# Substitutions in a minibinder against a phage XkdN-like protein

The binder covered a mostly helical surface of the phage XkdN-like protein, where methionine, leucine and tyrosine side chains lay among polar and charged ones. Two helices of the 67-residue binder faced this surface. All structures and changes in binding came from computation, not from measurement.

Target sequence: MSALEQFLLSGEFEDQQQEIEVRLSDRFKFPFKVRALTQEENKTIRKSCQRTTIDKKTRQKVTETDTDLYTDRLMVASTVDPNFKSAELQERFGVRDGKAESLLGVMLRSGEYTALMDAVMEVNGYKDDVNDLIEEAKN

Starting binder sequence: NKELDELKEKIEILQKYIKKLVQELEAVEEEGSPEDKKIDAKQNFKFFKLSWLIVKYRQVEIDLANQ

Backbone model:
């Protein structure tokens, strides 16, 4: 058994949820709170936003991901406070479809949405480096 | 606008890469195989960063429209 395995099995390891607070704008008196997601949580969200169809011209399976829906669901799942699934908050903001992502969209202005996403990236340990993403995509 | 065009190009490249990874995942039909899990981890990472890039792109577009 490795030292890492012994540590993980010990009482010294705390499975702590990494969280940070972010004040999105002056409109909000209190900060939003976001948490890191596990790989399994991220996979579940991604799969929920995918659809597979057969392209009539090529007769091949084409899997497409609704990236806007994925982004909304990622933000909802990452946000600890407020609870976008709250029926009371949804009613307060006029959301009648029961969808947390609809509440997210009604509540936040564009710049506030961006600030929340920046915090989500930060808490998951991702640095703001778009150039690394492009370099990886080129192979 | 040059900044917007560069971000649009980056988004298109990532979307193509993501479609390639999704197709590779579908070709591996065995649940829990090492190859399947490797592809999923790459997809999770790329989708996460793609979502962030799209949000930044939209914000830049809005900021420029307000100048």
């Amino acid at each position: 058994m490795s030292a890492l395995e012994q540590f993980l099995l010990s009482g010294e390891f705390e499975d702590q949820q990494q969280e940070i607070e972010v004040r999105l704008s002056d409109r909000f008196k209190f900060p939003f709170k976001v948490r890191a997601l596990t790989q399994e949580e991220n996979k579940t969200i991604r799969k929920s936003c995918q659809r597979t169809t057969i392209d009539k011209k090529t007769r091949q399976k084409v899997t497409e991901t609704d990236t806007d829906l994925y982004t909304d669901r990622l933000m909802v799942a990452s946000t600890v406070d407020p609870n976008f699934k709250s029926a009371e908050l949804q009613e307060r903001f006029g959301v009648r479809d029961g969808k947390a992502e609809s509440l997210l969209g009604v509540m936040l202005r564009s710049g506030e949405y961006t600030a929340l996403m920046d915090a989500v990236m930060e808490v998951n340990g991702y640095k703001d480096d778009v150039n690394d993403l492009i370099e990886e995509a080129k192979n | 606008n040059k900044e917007l065009d560069e971000l649009k190009e980056k988004i298109e490249i990532l979307q193509k890469y993501i479609k390639k990874l999704v197709q590779e995942l579908e070709a591996v039909e065995e649940e829990g195989s090492p190859e399947d899990k490797k592809i999923d981890a790459k997809q999770n990472f790329k989708f996460f960063k793609l979502s962030w890039l799209i949000v930044k792109y939209r914000q830049v577009e809005i900021d420029l429209a307000n100048q």

Each mutant was made from and compared with the parent sequence, meaning the best design up to that point. All substitutions were in the binder, and three-letter names denote target residues unless marked as the binder's.

(1) Leucine 53, which rested against Val130 from helix 2, was changed to proline. Predicted affinity fell sharply, and the parent sequence was kept. The mutant could not be placed reliably on the target, probably because proline, lacking a backbone hydrogen-bond donor, disrupted the helix.

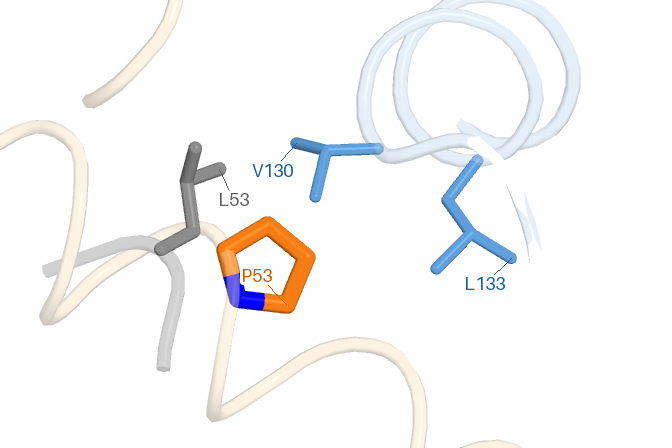
Leucine 53 to proline near Val130 and Leu133, with the old side chain gray, the new one orange and target residues blue. These views use one predicted model apiece and draw its polar contacts as dashes; the discussion ignores those that don't recur across predictions.

(2) Phenylalanine 47 in helix 2, which lay against Arg46, Thr65 and Tyr70, was changed to glutamine. The binder showed a large predicted gain in affinity, and this mutant became the parent sequence. Glutamine retained the Arg46 and Tyr70 contacts and hydrogen-bonded to Thr67, while binder Gln43 gained a bond to Gln50. An amide probably suited this polar patch better than a ring unable to pair with its hydroxyl groups.

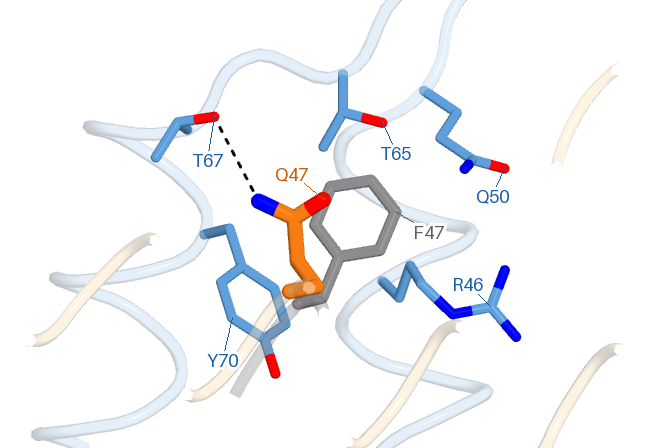
Phenylalanine 47 to glutamine, with target Arg46, Gln50, Thr65, Thr67 and Tyr70.

(3) Leucine 25 to glutamine in helix 1 was combined with phenylalanine 45 to lysine in helix 2. The leucine had grazed Lys47, and the phenylalanine had contacted Tyr126. Computationally, the mutant bound more favorably than the parent sequence, and both substitutions were carried forward. Glutamine hydrogen-bonded to Lys47 and lysine still met Tyr126, although the bond to Gln50 disappeared. Polar side chains may have suited both sites, but their contributions were not separated.

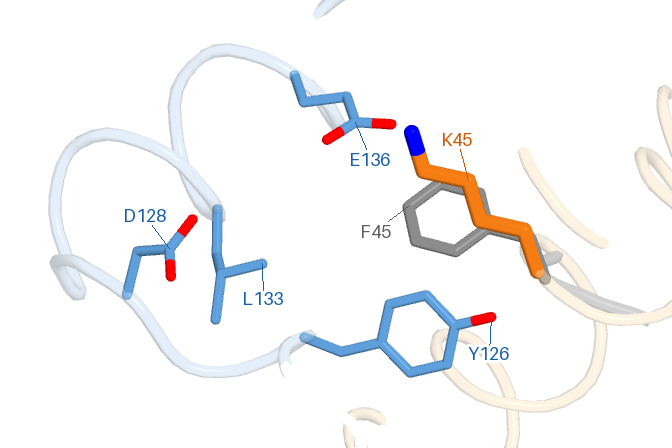
Phenylalanine 45 to lysine, with target Tyr126, Asp128, Leu133 and Glu136.

(4) Lysine 49 in helix 2, which formed a salt bridge with Glu136, was changed to threonine. Binding was expected to stay level, and the parent sequence was retained. Threonine touched Val130 and Leu133, and helix 1 gained contacts with Ile134, Ala137 and Lys138. The added packing may have offset the lost charge pair.

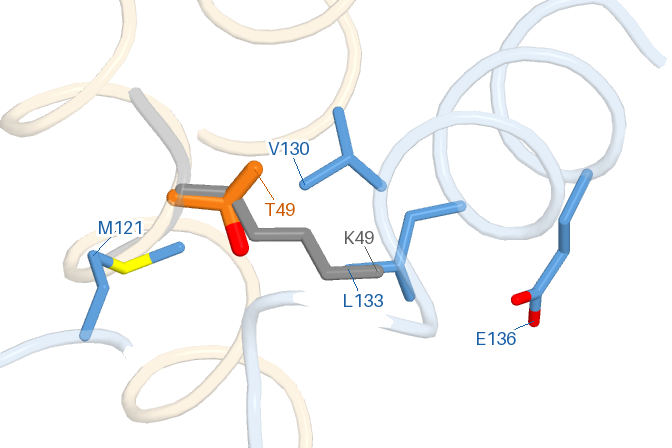
Lysine 49 to threonine, with target Met121, Val130, Leu133 and Glu136.

(5) Asparagine 44 to threonine, lysine 45 to leucine and isoleucine 62 to arginine were combined in helix 2. The asparagine had hydrogen-bonded to Gln39 and Arg46, the lysine had met Tyr126, and the isoleucine had brushed Ser110. The mutant was predicted to bind less tightly than the parent sequence and was set aside. Leucine and arginine contacted Tyr126 and Ser110, respectively. Threonine bonded to the Gln39 side chain but not to its backbone or to Arg46, a plausible though unisolated cause of the loss.

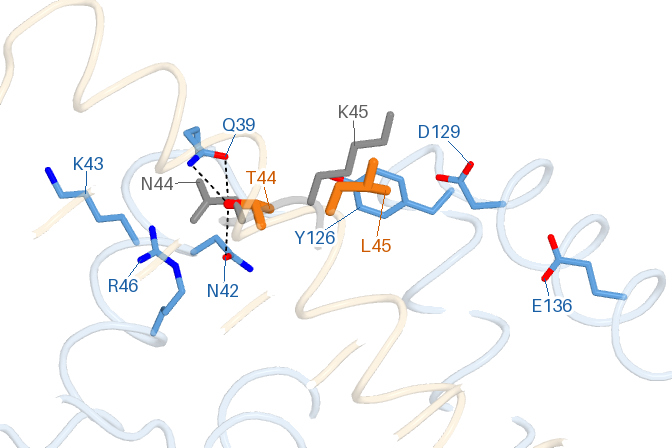
Asparagine 44 to threonine and lysine 45 to leucine, with target Gln39, Asn42, Arg46 and Tyr126.

(6) Valine 55, seated against Tyr113, Thr114 and Met117 from helix 2, was changed to alanine. Predicted affinity dropped steeply, so valine was kept. Alanine only skimmed Thr114 and Met117, and binder Phe48 and Gln59 also lost packing. Removing two methyl groups probably left a largely nonpolar site underfilled.

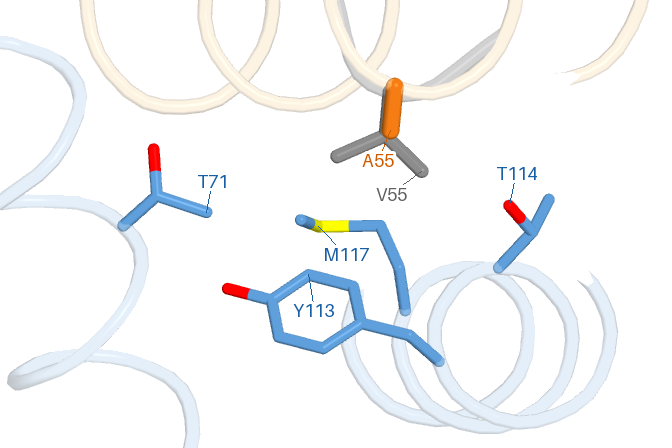
Valine 55 to alanine, with target Thr71, Tyr113, Thr114 and Met117.

(7) Helix 2 received aspartate 36 to asparagine, arginine 58 to glutamine and glutamine 59 to tyrosine. The aspartate had grazed Lys43, the arginine had paired with Asp68, and the glutamine had hydrogen-bonded to Thr114 and the Gly111 backbone. The binder showed a large computed loss in affinity, and the parent sequence stood. Position 36 left the target, the Asp68 salt bridge disappeared, and tyrosine lay against Ser110, Tyr113 and Thr114 without the former hydrogen bonds. The binder also shifted, perhaps to accommodate the ring, although no single substitution could be blamed.

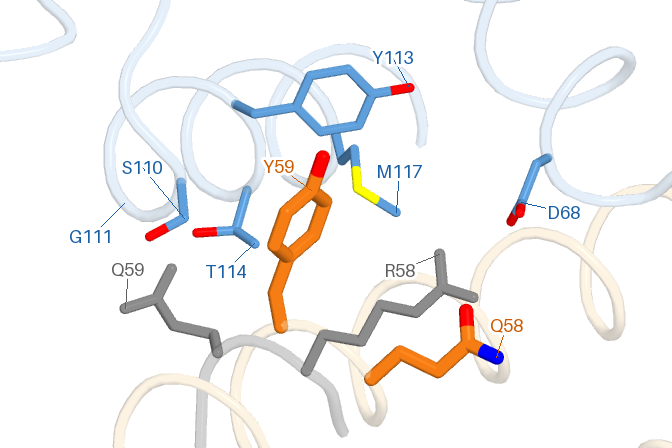
Glutamine 59 to tyrosine and arginine 58 to glutamine, with target Asp68, Ser110, Gly111, Tyr113 and Thr114.

(8) Tryptophan 52 in helix 2 was changed to lysine. Its ring had contacted Met117, Met121 and Leu133 and hydrogen-bonded to Asp118. Computationally, the mutant bound less favorably than the parent sequence and was dropped. Lysine reached both methionines and formed a salt bridge with Asp118, but binder Lys56 lost its own bridge to that residue. A slender, flexible chain probably could not replace the broad indole surface.

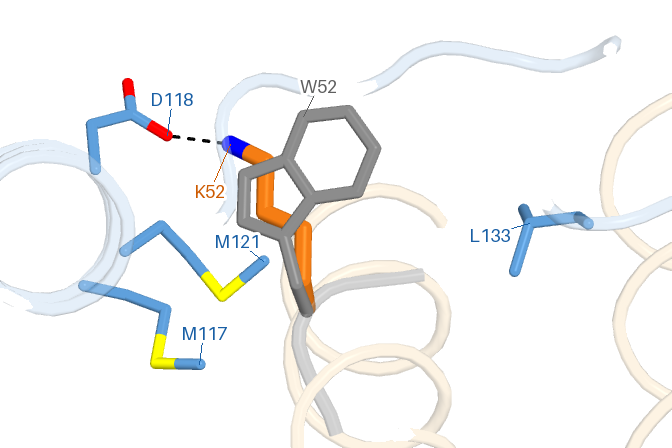
Tryptophan 52 to lysine, with target Met117, Asp118, Met121 and Leu133.

(9) Lysine 46 to alanine, phenylalanine 48 to methionine and lysine 49 to threonine were combined in helix 2. Both lysines had paired with Glu136, and the phenylalanine had sat among Leu74, Met117, Val120, Met121, Asn124 and Tyr126. Binding was expected to increase, and the mutant became the parent sequence. Alanine brushed Leu133, methionine contacted Leu74, Met121, Asn124 and Tyr126, and threonine met Met121, Val130 and Leu133. Threonine alone had been neutral, so the gain probably required at least one of the other substitutions, perhaps by letting the nonpolar surfaces settle together.

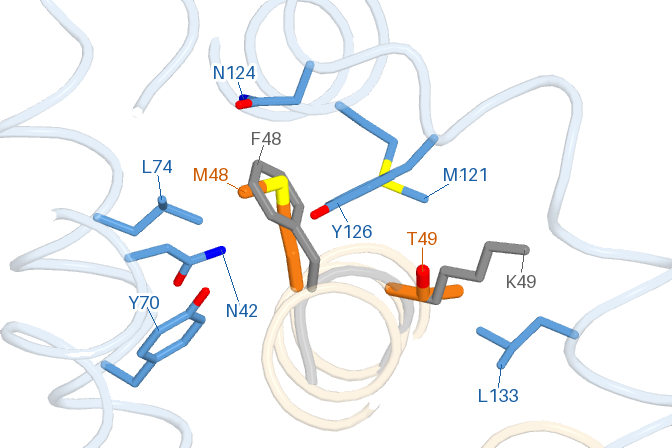
Phenylalanine 48 to methionine and lysine 49 to threonine, with target Leu74, Met121, Asn124, Tyr126 and Leu133.

(10) Alanine 41 to leucine accompanied arginine 58 to serine in helix 2. The alanine had lightly touched Gln39, and the arginine had formed a salt bridge with Asp68. The mutant was predicted to bind about as tightly as the parent sequence, which was retained. Leucine rested against Gln39, whereas serine made no lasting contact. Either the bridge contributed little or the new packing compensated for it.

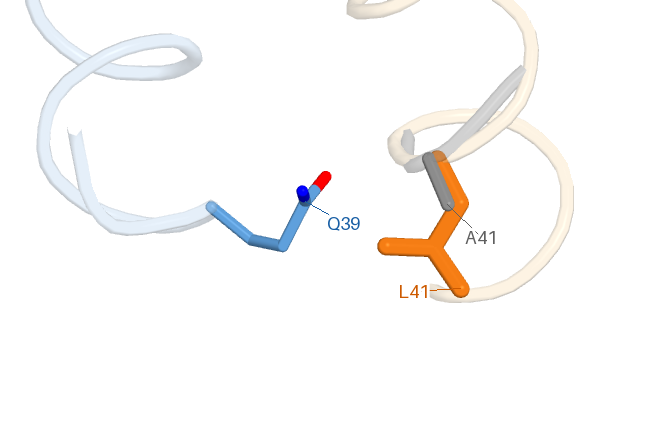
Alanine 41 to leucine, with target Gln39.

(11) Lysine 20 in helix 1, in marginal contact with Asn139, was changed to isoleucine. Predicted affinity stayed about the same, and the substitution was not adopted. Isoleucine found no stable partner on the target, suggesting a peripheral position.

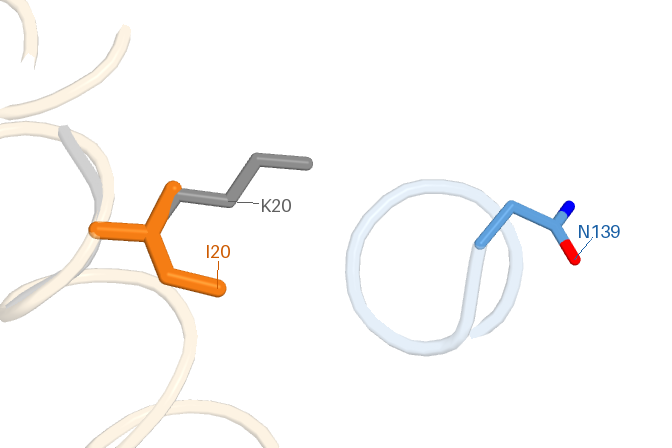
Lysine 20 to isoleucine, with target Asn139.

(12) Helix 1 received lysine 16 to glutamate and tyrosine 17 to arginine. The lysine had no persistent target contact, while the tyrosine had lain against Leu133, Glu136 and Ala137 and hydrogen-bonded to Glu136. Modelled affinity was on a par with that of the parent sequence, which was kept. Glutamate stayed clear of the target, arginine retained only Ala137, and binder Lys42 lost its bridge to Glu136. These losses did not explain the level outcome.

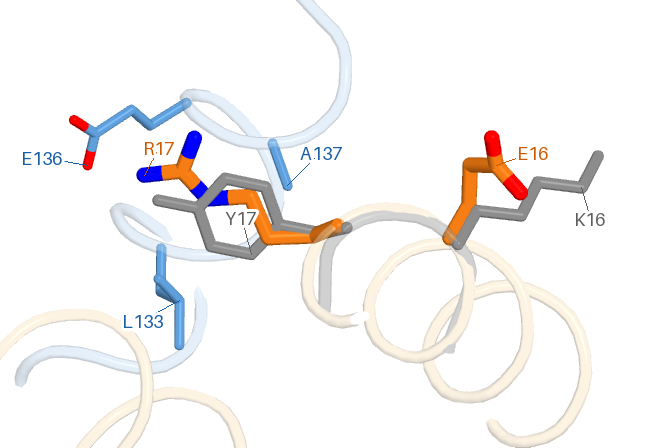
Tyrosine 17 to arginine and lysine 16 to glutamate, with target Leu133, Glu136 and Ala137.

(13) Proline 34, early in helix 2 and without a regular target partner, was changed to glutamate. Computationally, the mutant bound comparably to the parent sequence and was not carried forward. Glutamate likewise made no sustained contact, probably lying too far away to matter.

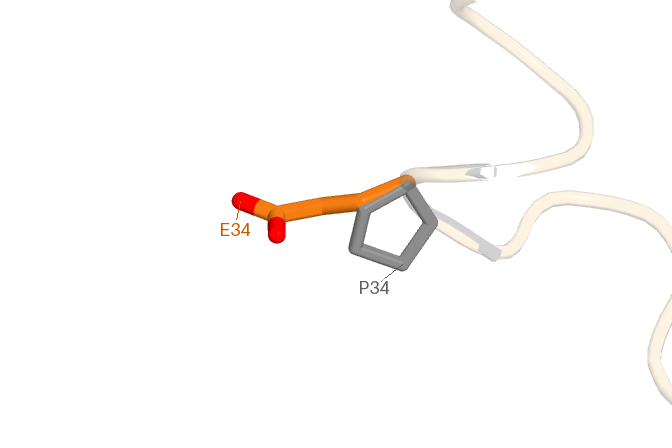
Proline 34 to glutamate, with no target residue near enough to be drawn.

(14) Serine 51 to tyrosine, valine 55 to threonine and arginine 58 to lysine were combined in helix 2. The serine had touched Tyr70 and hydrogen-bonded to Thr71, the valine had met Tyr113, Thr114 and Met117, and the arginine had paired with Asp68. Binding was expected to decrease, and the parent sequence stood. Lysine preserved the salt bridge, but threonine lost Tyr113. Tyrosine spread over Thr65, Thr67 and Tyr70, and both the Thr71 bond and that between binder Gln47 and Thr67 disappeared. Crowding at 51, added polarity at 55, or both may have been responsible.

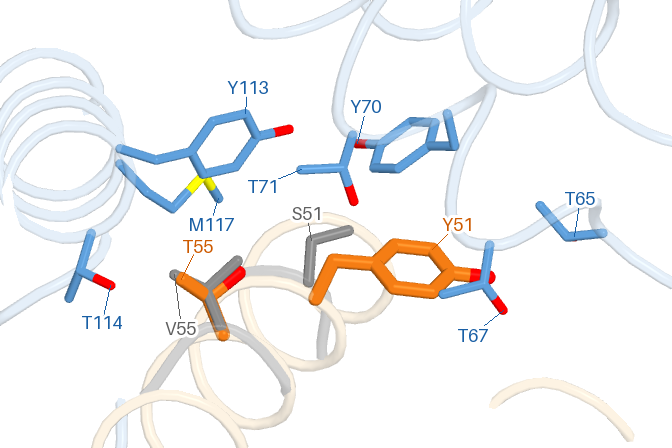
Serine 51 to tyrosine and valine 55 to threonine, with target Thr67, Tyr70, Thr71, Tyr113 and Met117.

(15) Valine 22 to leucine in helix 1 accompanied lysine 56 to glutamine in helix 2. The valine had contacted Thr63, and the lysine by now only grazed Asp118. The mutant was predicted to bind about as tightly as the parent sequence and was not adopted. Leucine still met Thr63, and glutamine skimmed Thr114 and Asp118. Binder Tyr17 lost some packing and binder Gln25 its bond to Lys47, suggesting that these interactions were dispensable here.

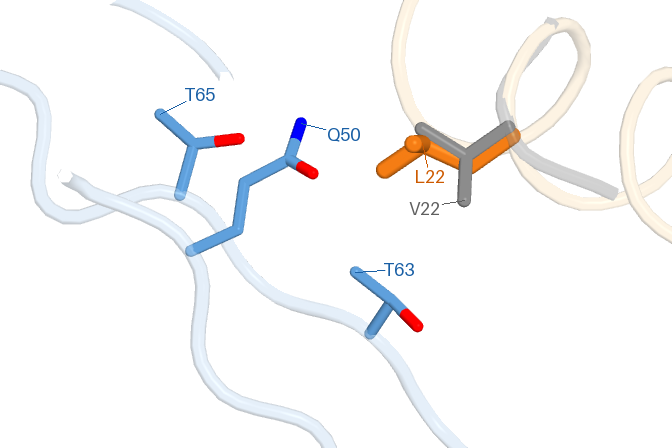
Valine 22 to leucine, with target Gln50, Thr63 and Thr65.

(16) Helix 2 received asparagine 44 to histidine and valine 55 to tyrosine. The asparagine had hydrogen-bonded to Gln39, Arg46 and the Lys43 backbone, and the valine had contacted Tyr113, Thr114 and Met117. Predicted affinity went down, and the parent sequence was kept. Histidine exchanged those bonds for one to Tyr126, while tyrosine met Thr71 and Tyr113 but left Thr114 and Met117. Either ring may have fitted poorly where a compact side chain had sat.

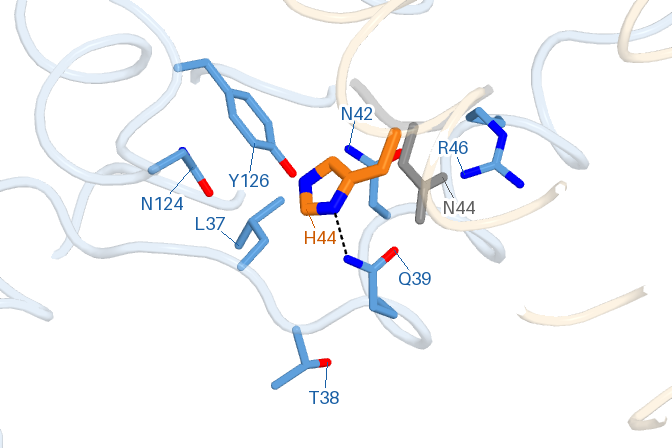
Asparagine 44 to histidine, with target Gln39, Asn42, Arg46 and Tyr126.

The best design overall was mutant 9, which differed from the start at binder Gln25, Lys45, Ala46, Gln47, Met48 and Thr49. Its predicted binding was far better than that of the starting design, and its interface was modelled with confidence.

Final binder sequence: NKELDELKEKIEILQKYIKKLVQEQEAVEEEGSPEDKKIDAKQNKAQMTLSWLIVKYRQVEIDLANQ

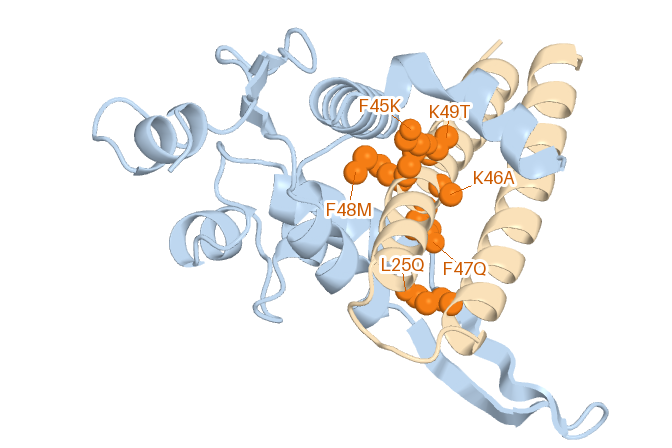
The final complex, with the target pale blue, the binder pale orange and side chains that differ from the start as orange spheres.

Overall, the predictions favored a nonpolar core on helix 2, facing Leu74, Tyr113, Met117, Met121 and Tyr126. Single substitutions supported a compact, branched valine at binder position 55 and a broad tryptophan at 52, which also bonded to Asp118. Methionine at 48 was favored in combination with alanine at 46 and threonine at 49.

Around this core, the predictions favored hydrogen-bonding side chains, most clearly glutamine at 47 beside Thr67. Combined substitutions gave less direct support to asparagine at 44, serine at 51, glutamine at 25 and 59, and lysine at 45. The changes tried at 16, 17, 20, 22, 34, 41 and 56 were tolerated, as was serine at 58. The choices to avoid were proline at 53, alanine at 55 and lysine at 52, and probably also threonine or rings at 44 and 55 and bulky aromatics at 51 and 59.